User: How does a nanobody grip a mostly helical surface where charged side chains sit beside greasy ones? The target is a bacterial virulence protein containing a VirB8 domain.

Target: MSPVKQASRPAYACLDRVAHHLANFIEYLRSLSIDPVVVRQNWLKAYDFVTDKAAITLNEYARDNDPFADIGRKSRAVEVVSVVRVSDDSFQARWVEKTYENGALTIARRYTGLFTLIQDPPHDAETLRVNPLGIYVHSLNWGEDLVTGDNK

Starting nanobody: QVQLVESGGGLVQAGGSLTLSCVASGRTLSRYTMGWFRQAPGKEREFVAAISWALGTTNYADSVKGRFTISRDDAKNTVYLQMNSLKPEETAVYYCAAANTREPFTDESDVQYWGQGTQVTVSS

Expert: It has to pair with charges and cover nonpolar surface without stranding polar groups away from water. All structures and binding changes here are computed predictions, not measurements. Numbering runs sequentially along each chain, without an antibody scheme.

User: In the binder's CDR1, Arg31 forms a salt bridge with target Asp52 and hydrogen bonds to the backbone of target Tyr47 and Val50. Assume R31M is introduced. Is binding predicted to drop?

Expert: Yes, it is predicted to drop sharply. No reliable bound arrangement emerges, plausibly because methionine offers length without charge or hydrogen bond donors.

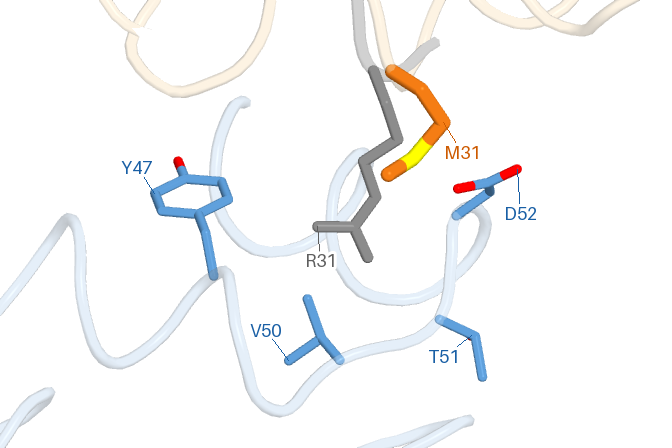
R31M is overlaid on the earlier pose, with the old side chain gray, the new one orange, and target Tyr47, Val50 and Asp52 blue. In every panel, a dashed line is a polar contact in that particular model; the discussion ignores those that don't recur across predictions.

User: With R31A instead, would the binder hold on more firmly?

Expert: No, it is expected to hold far less firmly, again without a dependable pose. Both long and short nonpolar replacements fail, suggesting that arginine's polar tip matters.

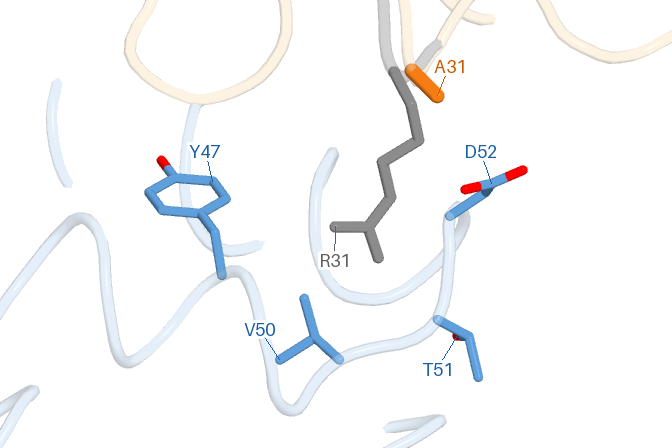
R31A is overlaid on the earlier pose beside target Tyr47, Val50 and Asp52.

User: Binder Ser30 touches and hydrogen bonds to target Asp52. Does S30F show enhanced affinity over the running best, still the starting design?

Expert: Yes, predicted affinity is enhanced, and S30F is carried forward. Phenylalanine gives up the hydrogen bond but lies against target Asp52, Ala55 and Ile56. Covering that partly nonpolar helix face probably repays the loss.

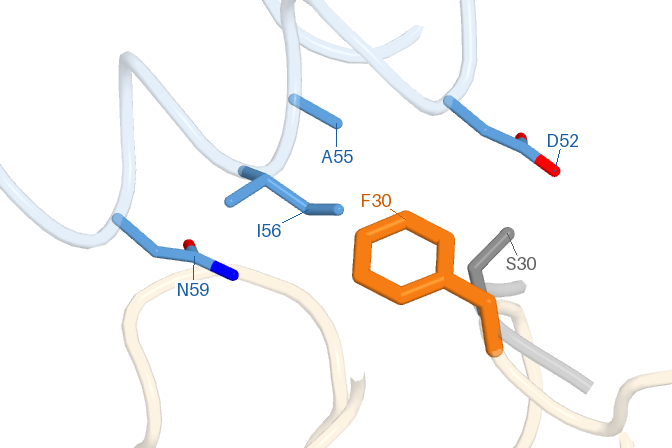
S30F is shown with target Asp52, Ala55, Ile56 and Asn59.

User: In the binder's CDR3, Glu103 forms a salt bridge with target Arg40. Does E103Q tend to improve or spoil binding?

Expert: It tends to spoil predicted binding. Glutamine only grazes Arg40, probably because it has glutamate's shape without the attracting charge.

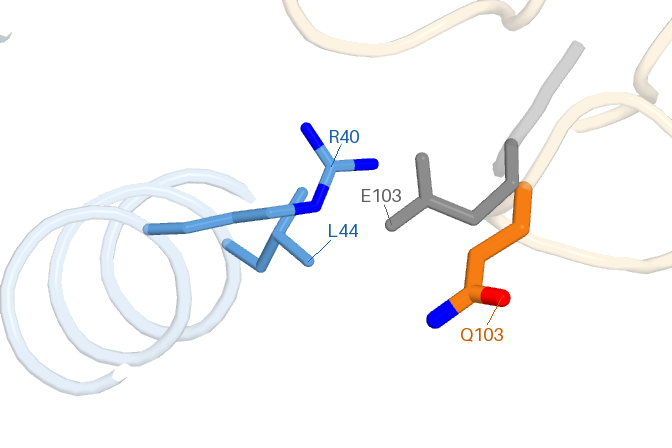
E103Q is shown with target Arg40 and Leu44.

User: In the binder's CDR2, Thr57 rests against target Arg40 and hydrogen bonds to it. Would T57L be a gain or a loss?

Expert: Neither one: predicted binding is about level, so threonine stays. Leucine still leans on Arg40 without the hydrogen bond, suggesting that the bond is dispensable or that packing compensates.

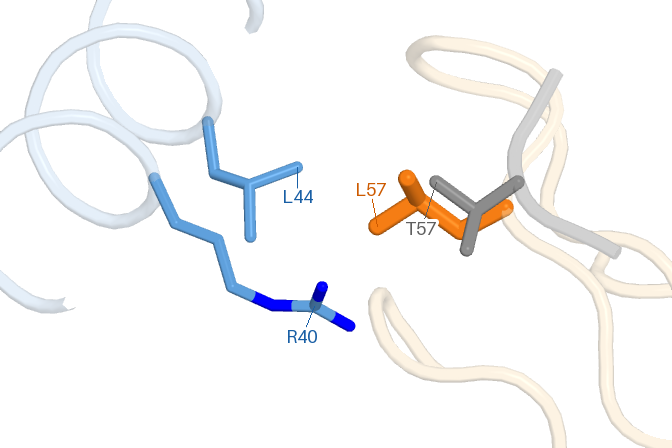
T57L is shown with target Arg40 and Leu44.

User: Binder Ser52 makes no consistent target contact. Assume S52E is introduced. Is binding predicted to drop?

Expert: Yes, it is predicted to drop steeply, with no trustworthy pose. The contacts don't explain this, though a larger, charged side chain might disturb CDR2.

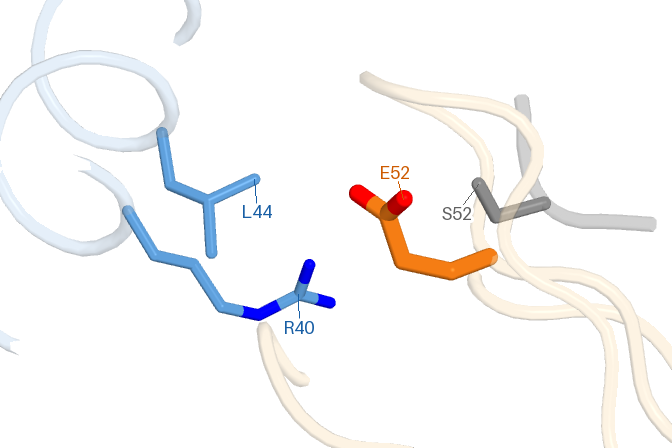
S52E is shown with target Arg40 and Leu44.

User: Binder Leu55 nestles among target Trp43, Tyr47 and Phe68, while its backbone hydrogen bonds to target Tyr47 and Asn59. Would L55F hold on more firmly?

Expert: No, far less firmly in the prediction, and the binder's placement becomes uncertain. This aromatic pocket may fit branched leucine but not a larger, rigid ring.

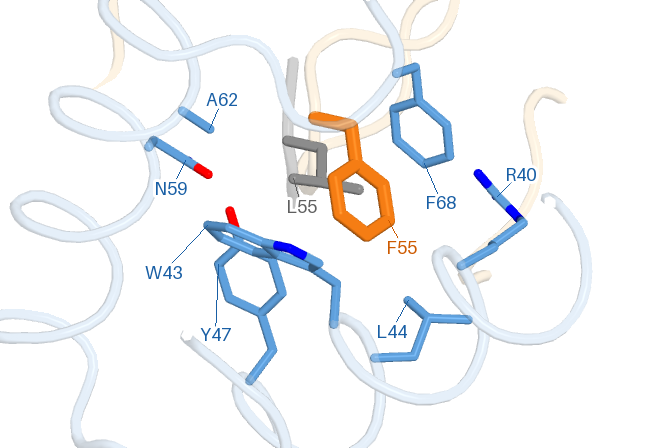
L55F is shown with target Trp43, Tyr47, Asn59 and Phe68.

User: Returning to binder Glu103, the partner of target Arg40, does E103G show enhanced affinity over the running best?

Expert: No, predicted affinity is greatly diminished, with no convincing complex. Glycine removes the salt bridge and may also loosen the loop.

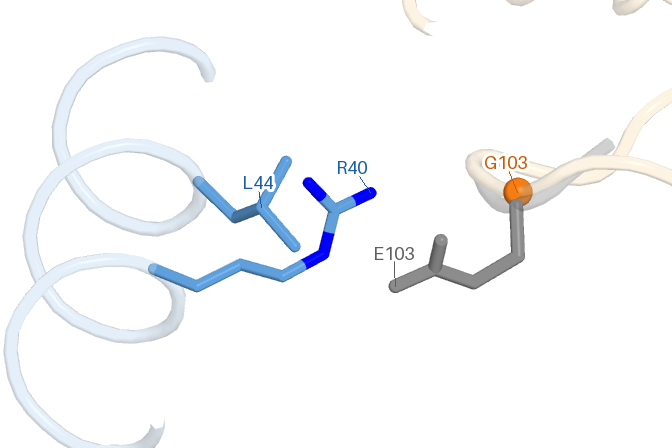
E103G is overlaid on the earlier pose beside target Arg40 and Leu44.

User: Binder Trp53 lies against target Tyr47, and its backbone hydrogen bonds to target Asn59. Does W53Y tend to improve or spoil binding?

Expert: It tends to spoil modelled binding, although tyrosine keeps both contacts. Elsewhere, binder Phe30 trades target Ile56 for Thr51, binder Arg102 gains packing against target Leu44, and binder Arg31 loses its salt bridge to target Asp52. The smaller ring may shift how the binder sits, at CDR1's expense.

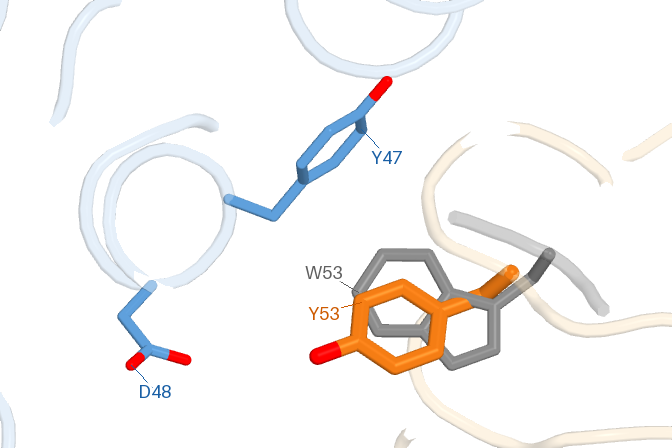
W53Y is shown with target Tyr47 and Asp48.

User: Would E103W, replacing the binder glutamate that pairs with target Arg40, be a gain or a loss?

Expert: A large predicted loss, leaving the pose unresolved. Glutamine, glycine and tryptophan all fall short, which points to the missing charge. Glutamine may suffer least because it preserves size and polarity.

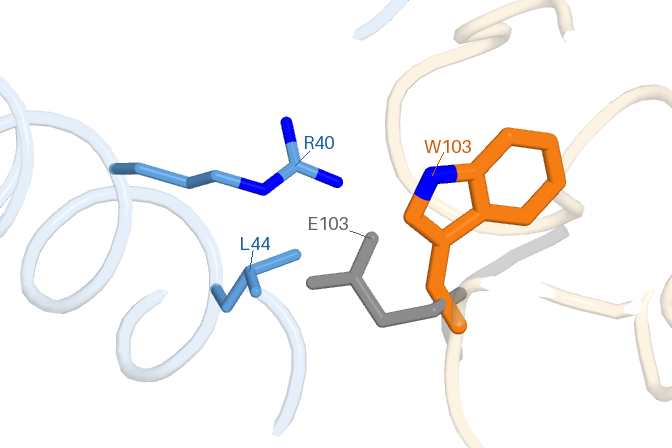
E103W is overlaid on the earlier pose beside target Arg40 and Leu44.

User: Binder Arg102 forms a salt bridge with target Asp48 and hydrogen bonds to the backbone of target Leu44. Assume R102F is introduced. Is binding predicted to drop?

Expert: Yes, it is predicted to drop heavily, and no clear binding mode remains. A likely reason is that phenylalanine can supply neither polar interaction.

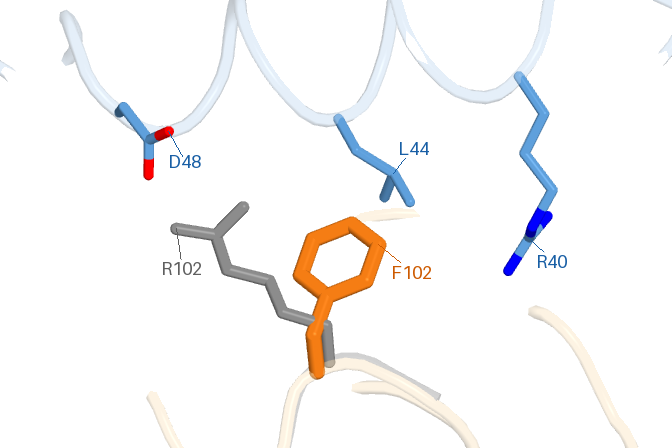
R102F is overlaid on the earlier pose beside target Arg40, Leu44 and Asp48.

User: Binder Thr57 touches and hydrogen bonds to target Arg40. Would T57Y make the binder hold on more firmly?

Expert: No, it is expected to hold less firmly. Yet tyrosine keeps both interactions and also reaches target Phe68, so the contacts don't account for the decline. Since leucine is tolerated, the ring's bulk may be the cost.

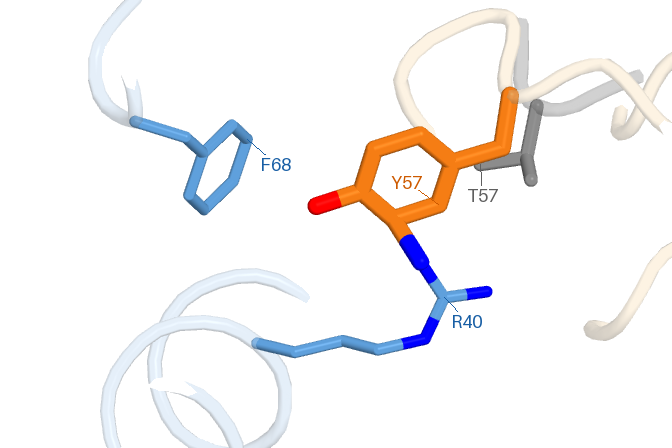
T57Y is shown with target Arg40 and Phe68.

User: Binder Leu29, in CDR1, has no persistent target contact. Does L29K show enhanced affinity over the running best?

Expert: Yes, computed affinity is enhanced, and this mutation joins S30F in the running best. Lysine makes no lasting target contact either, but the binder's framework Asp74 regains the contact with target Ile56 that it has in the starting design. The benefit may be indirect, through how the loop settles.

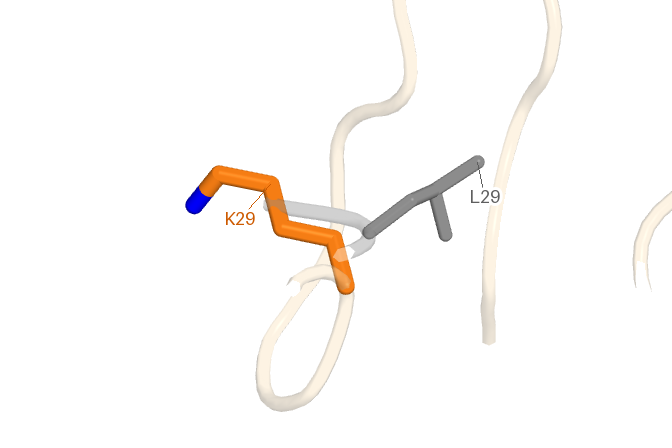
L29K is shown with no target residue near enough to draw.

User: Binder Phe30 covers target Asp52, Ala55 and Ile56. In a trial of F30H, does binding tend to improve or suffer?

Expert: It is predicted to suffer badly. Histidine touches and hydrogen bonds to Asp52 but leaves Ala55 and Ile56, while binder Arg102 gains packing against target Leu44. Histidine thus behaves much like the original serine, suggesting that nonpolar coverage is worth more here than a hydrogen bond.

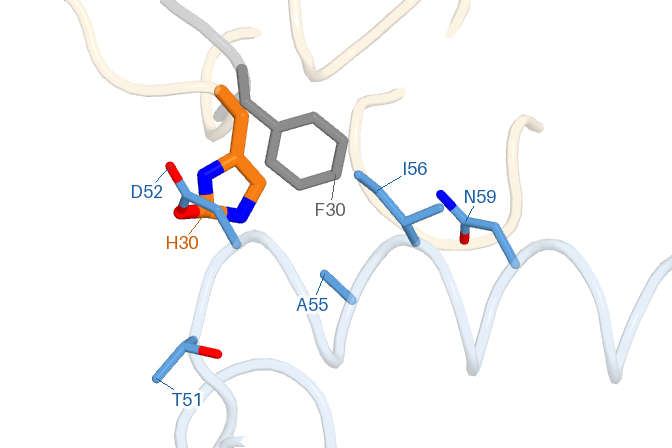
F30H is shown with target Asp52, Ala55 and Ile56.

User: Binder Leu55 still sits among target Trp43, Tyr47 and Phe68, with its backbone hydrogen bonded to target Asn59. Would L55R be a gain or a loss?

Expert: A large predicted loss, with no credible docked structure. Arginine would probably bury a charge among aromatic rings, and the failure of phenylalanine suggests that space is limited too.

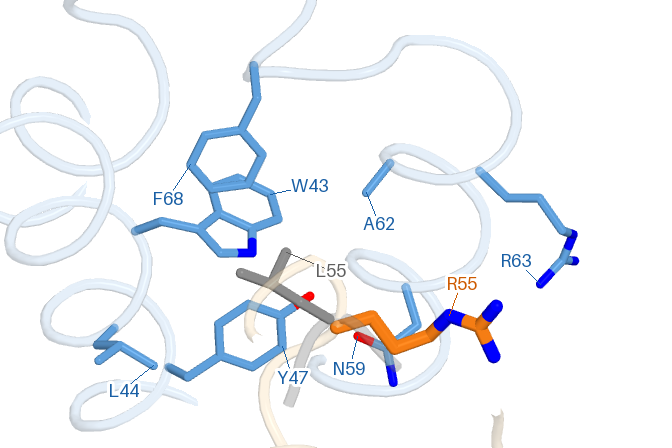
L55R is shown with target Trp43, Tyr47, Asn59 and Phe68.

User: Which design comes out best overall?

Expert: The one carrying L29K and S30F. Its predicted binding is far better than the starting design's, though confidence in the modelled interface is only moderate.

Final nanobody: QVQLVESGGGLVQAGGSLTLSCVASGRTKFRYTMGWFRQAPGKEREFVAAISWALGTTNYADSVKGRFTISRDDAKNTVYLQMNSLKPEETAVYYCAAANTREPFTDESDVQYWGQGTQVTVSS

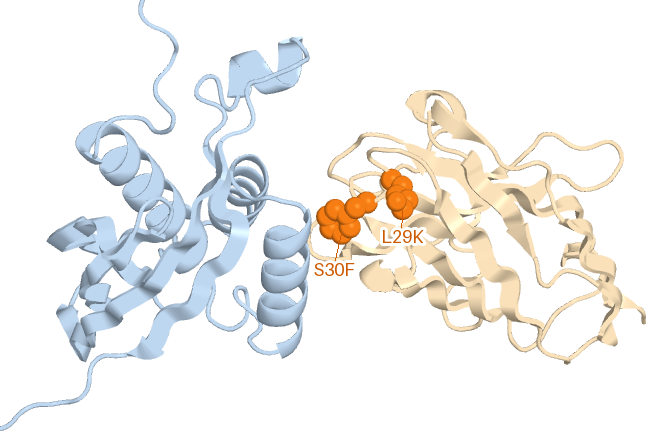
The final complex shows the target in pale blue and the binder in pale orange, with the L29K and S30F side chains as orange spheres.

User: What does this target want from a binder?

Expert: The predictions favor matched charges alongside well-fitted nonpolar contacts. Binder Arg31, Arg102 and Glu103 pair with target Asp52, Asp48 and Arg40, respectively, and both binder arginines also reach the target backbone. Binder position 55 favors leucine against target Trp43, Tyr47 and Phe68, position 53 favors tryptophan beside target Tyr47, and position 30 favors a nonpolar ring over target Ala55 and Ile56. Binder position 57 accepts threonine or leucine, while position 29 prefers lysine to leucine, apparently indirectly.

On the binder, the predictions argue against neutralizing any of those salt bridge partners, placing a ring or a positive charge at 55, using histidine at 30 or tyrosine at 53 or 57, and replacing the small Ser52 with glutamate.